A nanobody against a Sulfitobacter Hpt domain, one round at a time

The surface this nanobody covers is a mostly helical patch on an Hpt domain-containing protein from an uncultured Sulfitobacter species. Hydrophobic side chains from several helices and a short loop lie exposed there, with charged residues among and around them.

Target sequence: MKEPLEAAPEQSAVKAFSRMAPATVAEMLTIFPEEKLVDLVRKYVTDTSERLAKITEAGAAHDAKTIGEQAHSIKGSSLVLGFTDMAELARALEHRAREGQPCDDIISQIRSELADLVTCL

Starting nanobody: QVQLVESGGGLVQAGGSLRLSCAASGYTDGLIFMGWYRQAPGKERELVAGIIWGLDSEYYADSVKGRFTISRDNAKNTVYLQMNSLKPEDTAVYYCAAFNRFGRGKLYWGQGTQVTVSS

The two are predicted to dock like this:
């Protein structure tokens, strides 16, 4: 049985927030106009992409300290904006880097999560 | 409860500069935002500039980009708004605002400080 067709999202702004925790979206819209919150999400994507590039280079250089530092920063910004799936992945990456454990799978999951978020913008 | 103390407003000629400051006190462990809104006569209050804790960027309204700079003293919960190249249309009451994630779900507001830019 097919489900009823859901109403289309009203604006691209609603789609941009779709991967944020709803409580955090409510908080941010208390602070920012909707359009400006979209700009903040775009900046988050740009900054996270730059950190992921540094993580990739650090992996090739076997530089676990840099991986851990970049993961820590992604976790922080993700928690602030309510990107809880990204925050959990970043937390796991930070932990594995500190313990000297393999990181490639988590790095790939972070890359995939970021790519999904880009499609919402 | 968060309390906000603003200072630095005043009267200045067009082209001049002012620096506003705002210090937060009280329960600040959940503080995630401090910034400045302004309200001109007959207009709605608008966000001018802001900082979200944990992000590496400052936010500015388009009308003030390149002229205003927000900054933060990390050792204190204090933000500053450096306002350069002031124009008569910048005339407004400027309000410091803060958001505490563990607070009441609303912005905390300062009392406001008048900025008047004469031509």
């Amino acid at each position: 049985m097919k489900e009823p067709l859901e109403a289309a999202p009203e604006q691209s702004a609603v789609k941009a927030f779709s991967r944020m925790a709803p409580a955090t979206v409510a908080e941010m819209l208390t602070i920012f106009p909707e359009e400006k919150l979209v700009d903040l999400v775009r900046k988050y994507v740009t900054d996270t992409s730059e950190r992921l590039a540094k993580i990739t280079e650090a992996g090739a250089a076997h530089d676990a300290k840099t991986i851990g530092e970049q993961a820590h920063s992604i976790k922080g910004s993700s928690l602030v904006l309510g990107f809880t799936d990204m925050a959990e992945l970043a937390r796991a990456l930070e932990h594995r880097a500190r313990e000297g454990q393999p990181c490639d799978d988590i790095i790939s999951q972070i890359r995939s999560e970021l790519a999904d978020l880009v499609t919402c913008l | 409860q968060v309390q906000l103390v603003e200072s630095g407003g005043g009267l200045v000629q067009a082209g001049g500069s002012l620096r506003l400051s705002c210090a937060a006190s009280g329960y600040t462990d959940g503080l995630i935002f401090m910034g400045w809104y302004r309200q001109a006569p007959g207009k709605e209050r608008e966000l001018v500039a802001g900082i979200i804790w944990g992000l590496d960027s400052e936010y500015y309204a388009d009308s003030v980009k390149g002229r205003f700079t927000i900054s933060r003293d990390n050792a204190k919960n204090t933000v500053y708004l450096q306002m350069n190249s002031l124009k008569p249309e910048d005339t407004a009451v400027y309000y410091c605002a803060a958001f505490n994630r563990f607070g009441r779900g609303k912005l905390y507001w300062g009392q406001g400080t008048q900025v008047t830019v004469s031509s």

Numbering runs sequentially along each chain, without an antibody scheme. Nothing is measured in a laboratory: both the structures and the effect of each change are computed.

At the start, the binder's Phe33 (CDR1) rests on target Ile31 and Phe32. In CDR2, Leu55 lies against target Leu40, Ser77 and Leu81. In CDR3, Phe99 covers target Glu27, Thr30 and Ile31, while Arg101 forms a salt bridge with Glu27. Every substitution is in the binder, and each round is compared with the baseline, the best design up to that point.

Were the binder to take on Gly54→Asn and Leu55→Ser in CDR2, the predicted result would be a large loss of binding. The variant has no reliable placement on the target, so its contacts cannot be read. A small, polar serine is probably a poor replacement for leucine beside target Leu40 and Leu81, although the asparagine may also contribute.

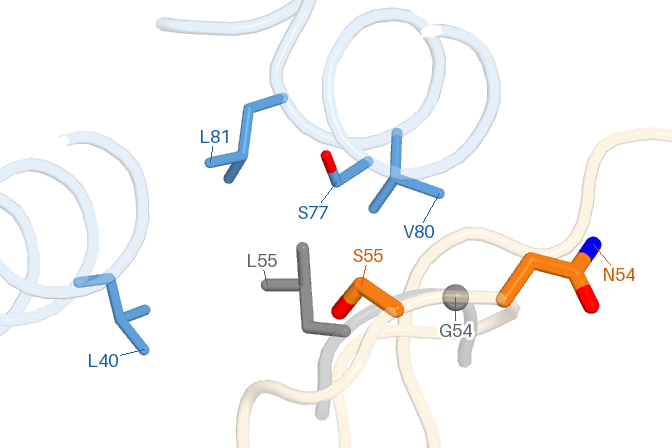
Leu55→Ser and Gly54→Asn near target Leu40, Ser77, Val80 and Leu81, with old side chains gray, new ones orange and target residues blue. Dashes in these pictures mark polar contacts in a single prediction; only those that persist from model to model count as bonds in the text.

In the second round, Leu55→Val with Phe99→His sharply weakens predicted binding. The shorter valine keeps target Ser77 and Leu81 but no longer reaches Leu40. Histidine gains a hydrogen bond to target Glu27 and lets go of Thr30. Lost hydrophobic cover at either position could outweigh the new bond.

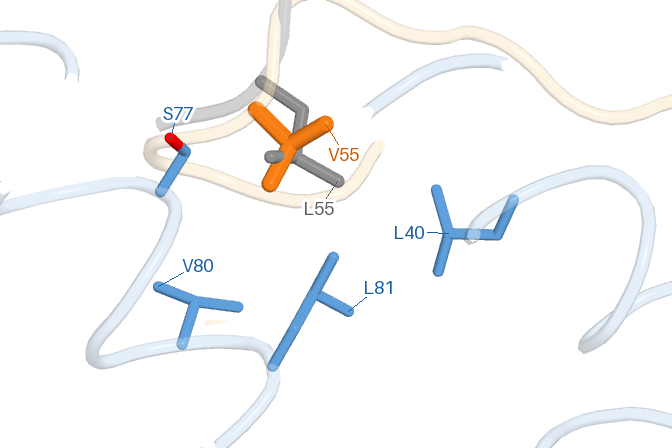
Leu55→Val beside target Leu40, Ser77, Val80 and Leu81.

Tyr59→Leu in CDR2, together with Phe102→Ala in CDR3, makes computed binding stronger. Tyrosine lay against target Phe32 and Lys36; leucine keeps only Phe32, a natural nonpolar partner, and the binder's Ile52 now reaches target Leu40. Position 102 has no lasting contact before or after. The credit cannot be divided here, and both substitutions enter the baseline.

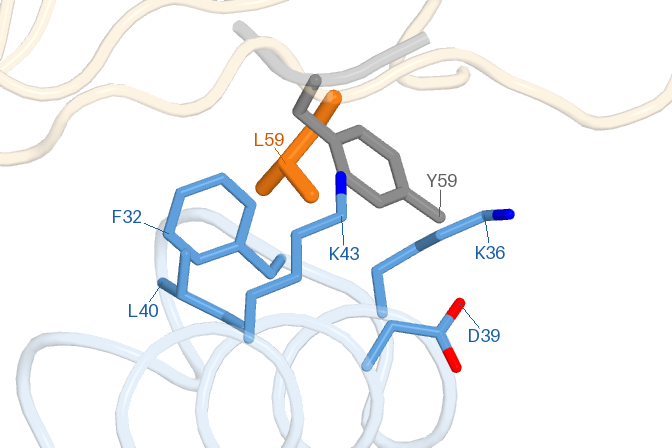
Tyr59→Leu among target Phe32, Lys36, Leu40 and Lys43.

Binding after Ser57→Gly and Arg101→Thr is predicted to be far worse than that of the baseline, and no dependable complex emerges. Serine only grazed the target, but arginine paired with target Glu27 and hydrogen-bonded to the backbone of Leu79 and Val80. Threonine has neither the charge nor the reach for this, making it the likelier cause.

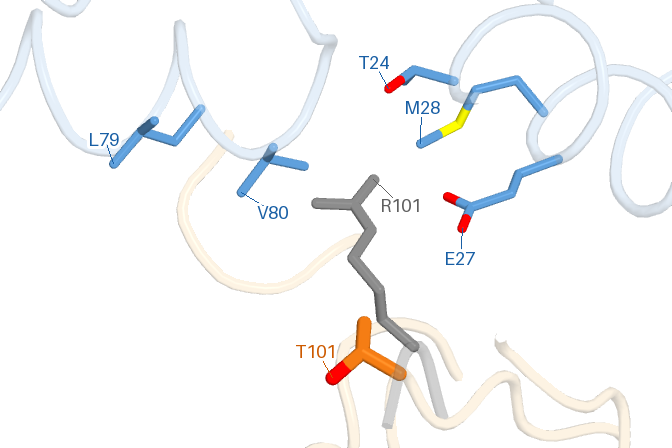
Arg101→Thr, overlaid on the earlier design's pose, near target Glu27, Leu79 and Val80.

The model says that Phe99→Trp weakens the interface. Tryptophan meets the same target residues as phenylalanine, Glu27 and Ile31, so the contacts do not explain the loss. The larger ring may simply fit less well.

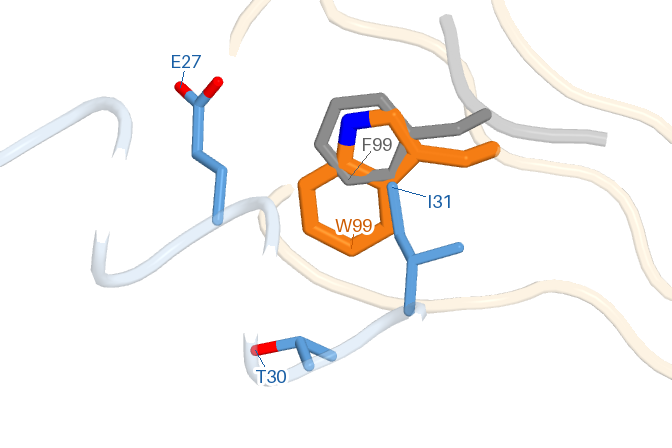
Phe99→Trp against target Glu27, Thr30 and Ile31.

With Gly54→Phe and the CDR3 substitution Leu107→Phe, predicted affinity sinks below the baseline. Position 107 touches target Ile31 either way. Glycine scarcely met the target, whereas the ring at 54 covers target Leu40, Ser77, Val80 and Leu81. The binder's Leu55, however, leaves Leu40 and Ser77 for target Lys43 and Tyr44, suggesting that the ring displaces a well-placed neighbor.

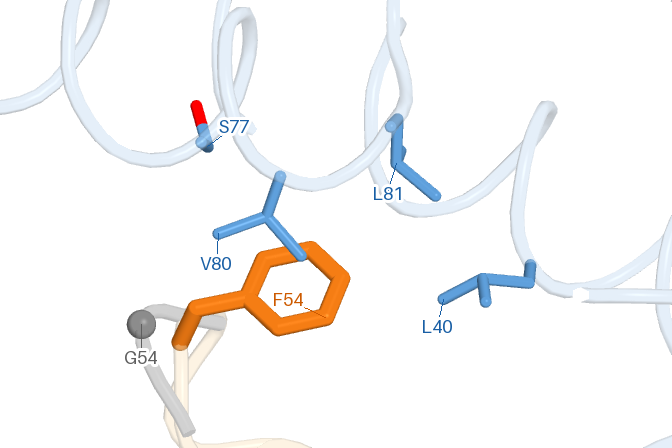
Gly54→Phe over target Leu40, Ser77, Val80 and Leu81.

Were the binder to adopt Ile52→Val and Ser57→Ala in CDR2, the expected result would be improved binding. Valine retains isoleucine's contacts with target Phe32 and Leu40. Alanine settles against target Lys43, which serine only brushed, perhaps because a methyl group suits the nonpolar stem of lysine. Neither is tested alone, and both are carried forward.

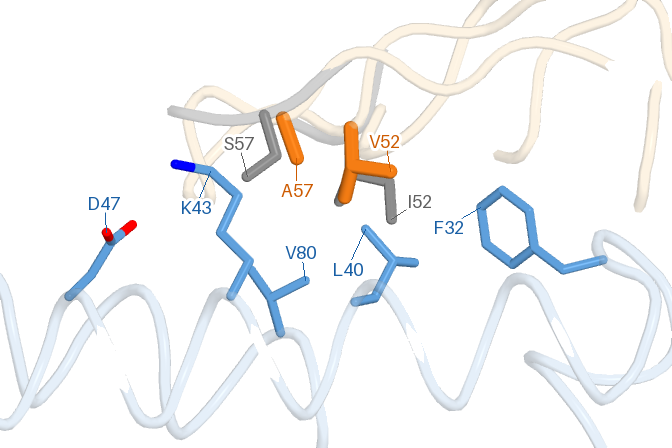
Ile52→Val and Ser57→Ala near target Phe32, Leu40 and Lys43.

Ala57→Glu greatly weakens modelled binding. Glutamate still lies against target Lys43, an apparently attractive partner, but its negative charge also comes close to target Asp47. That repulsion probably contributes, and the binder's Val52 loses target Leu40 as well. A new charge has to suit all of its neighbors.

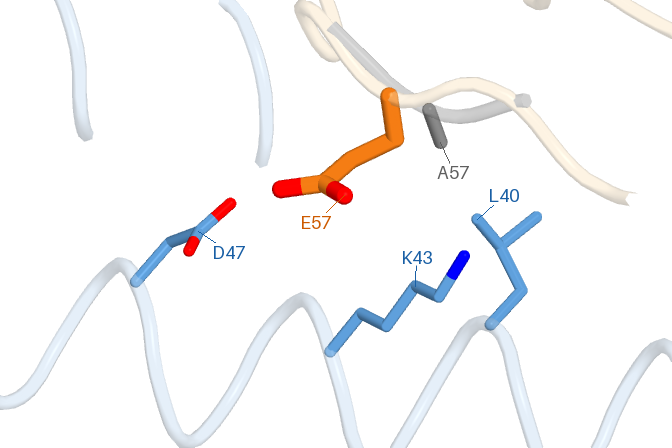
Ala57→Glu beside target Leu40, Lys43 and Asp47.

Val52→Pro combined with Arg101→Tyr makes predicted binding much weaker, leaving no trustworthy pose. Tyrosine cannot reproduce arginine's salt bridge to target Glu27. Proline may also distort the backbone where valine met target Phe32 and Leu40, so either could be responsible.

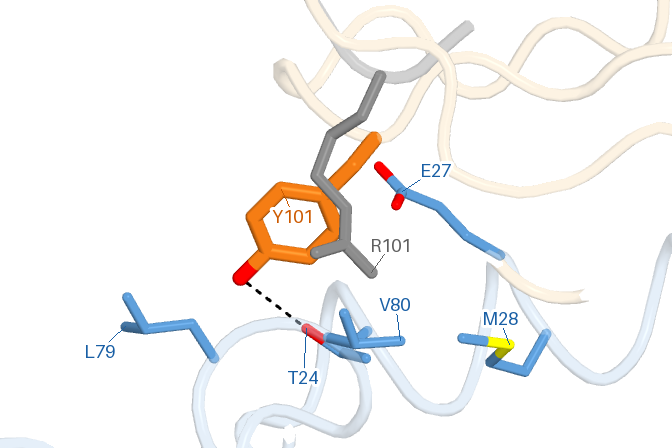
Arg101→Tyr near target Glu27, Leu79 and Val80.

After Asp56→Ile and Ala57→Tyr, computed binding is worse than that of the baseline. Position 56 stays marginal, while tyrosine spreads across target Leu40, Lys43, Tyr44 and Asp47. Meanwhile the binder's Val52 loses Leu40, and its Arg101 loses the hydrogen bond to target Leu79 and its packing on Val80. Bulk at 57 may shift the binder at the expense of existing contacts.

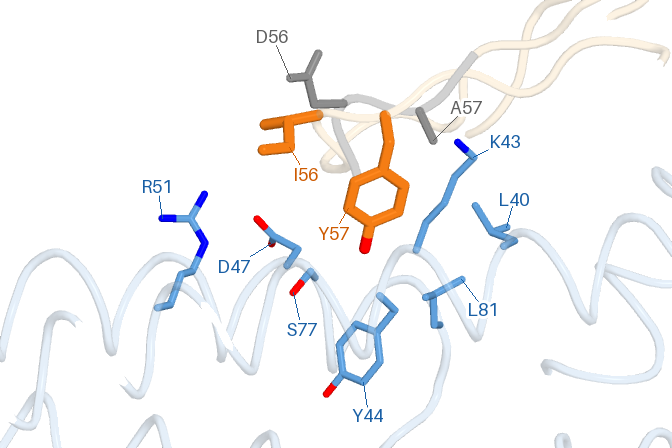
Ala57→Tyr and Asp56→Ile near target Leu40, Lys43, Tyr44, Asp47 and Arg51.

According to the model, Asp56→Ser with Phe99→Leu weakens the interface. Serine grazes target Lys43 as aspartate did, and leucine keeps target Glu27 and Ile31. Apart from the binder's Leu55 slipping off target Val80, the contacts offer little explanation.

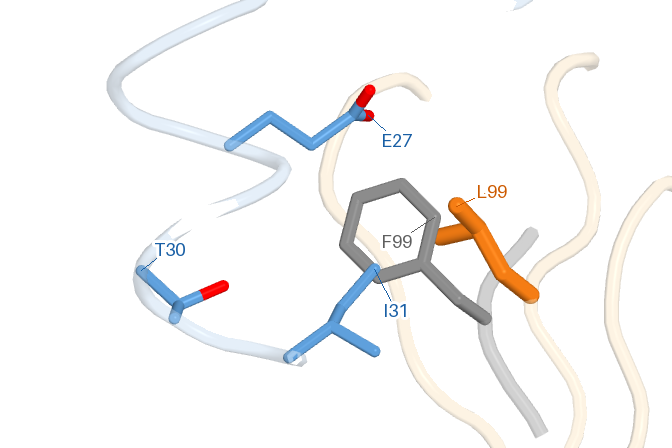
Phe99→Leu against target Glu27, Thr30 and Ile31.

The predicted affinity of the variant carrying Leu59→Tyr and Phe99→Tyr falls below the baseline. The restored Tyr59 keeps target Phe32 but exchanges Leu40 for Pro33 and Lys36, and the binder's Val52 also loses Leu40. Tyr99 hydrogen-bonds to target Glu27, as histidine did, again without a net benefit. Poorer cover of Leu40 is one plausible cause.

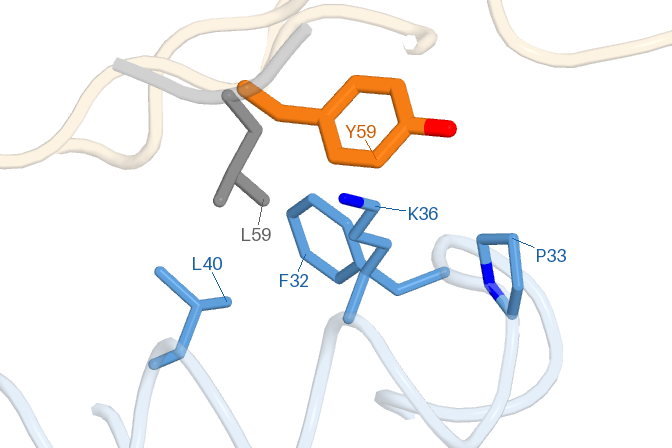
Leu59→Tyr among target Phe32, Pro33, Lys36 and Leu40.

Were Trp53→Pro introduced in CDR2, the predicted result would be better binding. Tryptophan hardly touched target Val80, and proline makes no persistent contact at all, but the backbone of the binder's Asp56 gains a hydrogen bond to target Lys43. Proline restricts backbone motion and may hold the loop in a favorable shape. It joins the baseline.

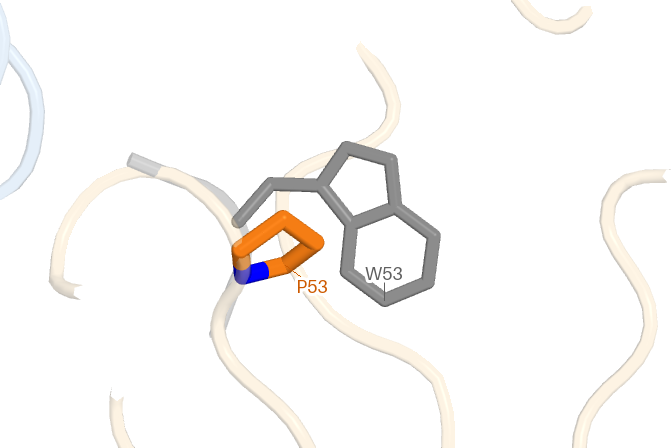
Trp53→Pro, with no target residue near enough to be drawn.

Leu55→His severely weakens predicted binding. Histidine keeps target Leu40, Ser77 and Leu81 and trades Val80 for Tyr44. Because this substitution stands alone, position 55 clearly matters in the model. A rigid, polar ring probably sits poorly on this largely hydrophobic surface.

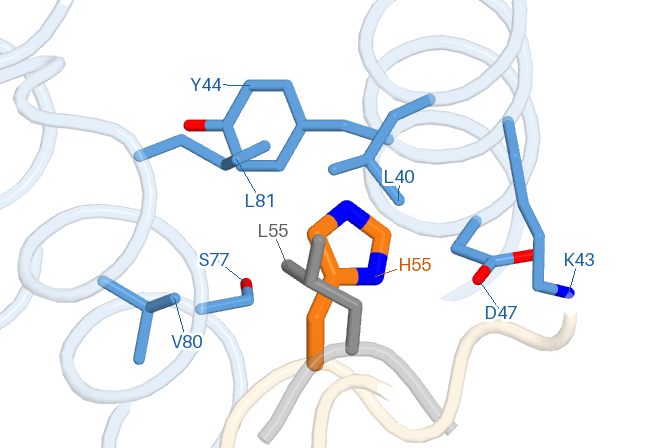
Leu55→His among target Leu40, Tyr44, Ser77, Val80 and Leu81.

Gly54→Asp with Arg101→Leu makes modelled binding weaker. Leucine only skims target Glu27 and Leu79, giving up the salt bridge and both backbone hydrogen bonds. Aspartate presses a charged side chain against nonpolar target Val80. Both look unfavorable, and their effects cannot be separated.

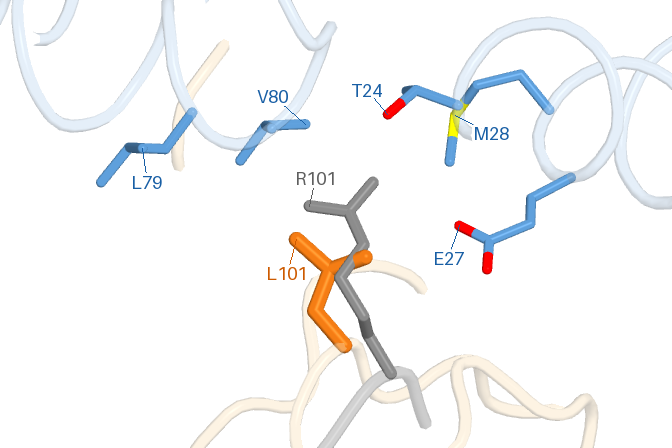
Arg101→Leu near target Glu27, Leu79 and Val80.

Binding after Phe33→Trp is expected to be worse than that of the baseline. Tryptophan still covers target Ile31 and Phe32, but the binder's Val52 loses Phe32, its Leu47 loses target Pro33, and its Asp56 loses the hydrogen bond to target Lys43. The larger ring may push neighboring contacts apart.

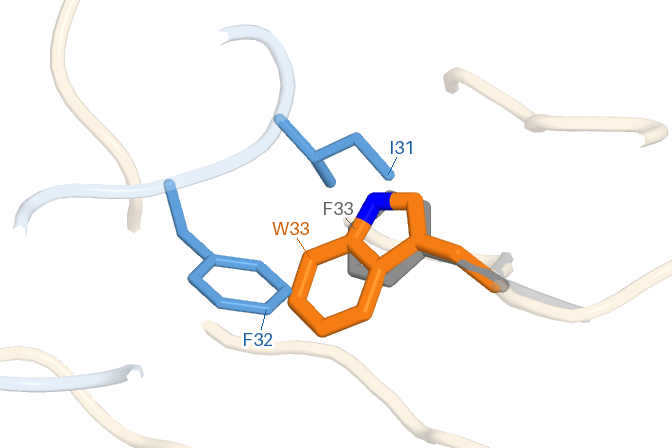
Phe33→Trp against target Ile31 and Phe32.

The model says that Phe33→Leu with Gly54→Ile weakens the interface greatly. Leucine keeps target Phe32 but gives up Ile31. Isoleucine adds packing on target Gly76, Ser77 and Val80, while the binder's Leu55 loses Val80 and its Val52 loses Phe32. Too little side chain at 33 and too much at 54 may both contribute.

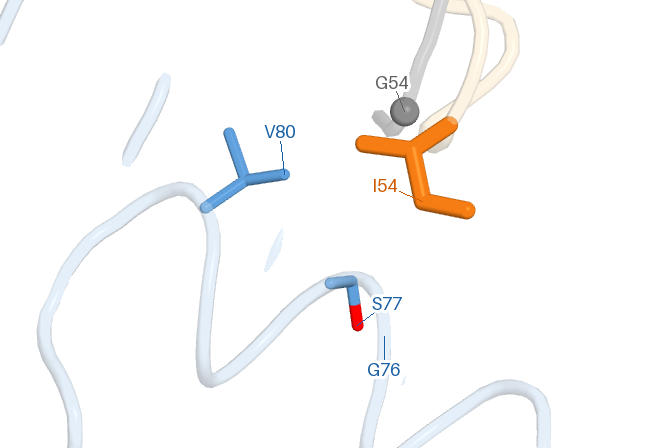
Gly54→Ile beside target Gly76, Ser77 and Val80.

The Leu55→Met variant's predicted affinity stays about level with the baseline. Methionine preserves leucine's contacts with target Leu40, Ser77, Val80 and Leu81 and adds Tyr44. Unlike serine, valine or histidine, it offers both reach and a nonpolar surface, which may be why it is tolerated. With no clear gain, leucine stays.

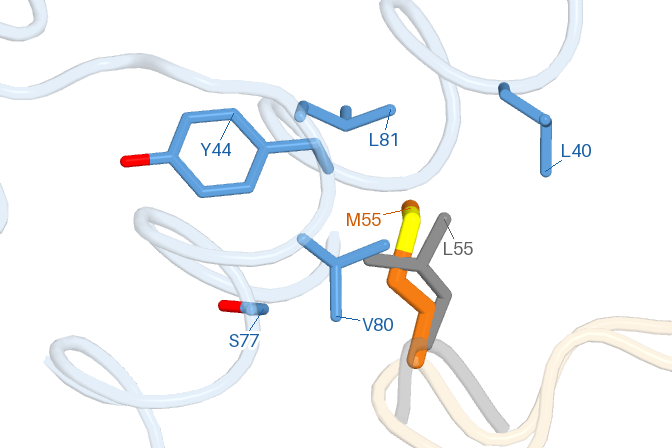
Leu55→Met among target Leu40, Tyr44, Ser77, Val80 and Leu81.

The best design therefore carries Ile52→Val, Trp53→Pro, Ser57→Ala, Tyr59→Leu and Phe102→Ala. Its interface is modelled with confidence, and it is predicted to bind far better than the starting nanobody.

Final nanobody: QVQLVESGGGLVQAGGSLRLSCAASGYTDGLIFMGWYRQAPGKERELVAGIVPGLDAELYADSVKGRFTISRDNAKNTVYLQMNSLKPEDTAVYYCAAFNRAGRGKLYWGQGTQVTVSS

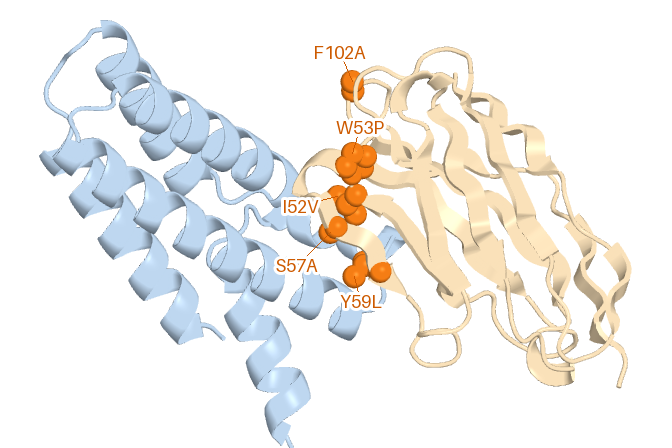
The whole final complex, with the target pale blue, the binder pale orange and the side chains that differ from the start as orange spheres.

The predictions favor close-fitting nonpolar side chains on two patches of this target. Around target Ile31 and Phe32, they favor the binder's Phe33 and Phe99, supported by Leu47, Val52 and Leu59; tryptophan is too much at either 33 or 99, it seems. On target Leu40, Ser77, Val80 and Leu81, they favor leucine or methionine at binder position 55 over shorter or polar residues. The surrounding loop fares best with Pro53, Gly54 and a small Ala57, although glycine is only ever replaced alongside another change.

Among polar contacts, the predictions favor keeping the binder's Arg101, which bridges to target Glu27 and bonds to the backbone of Leu79 and Val80; every variant lacking it does worse, though each has a second substitution. The framework adds a hydrogen bond from Tyr37 to the backbone of target Ile31 and a salt bridge from Asp62 to target Lys36, both untested. What the predictions disfavor is negative charge at 57 near target Asp47, and bulk at 54 or 57 that gains new contacts while disturbing established ones.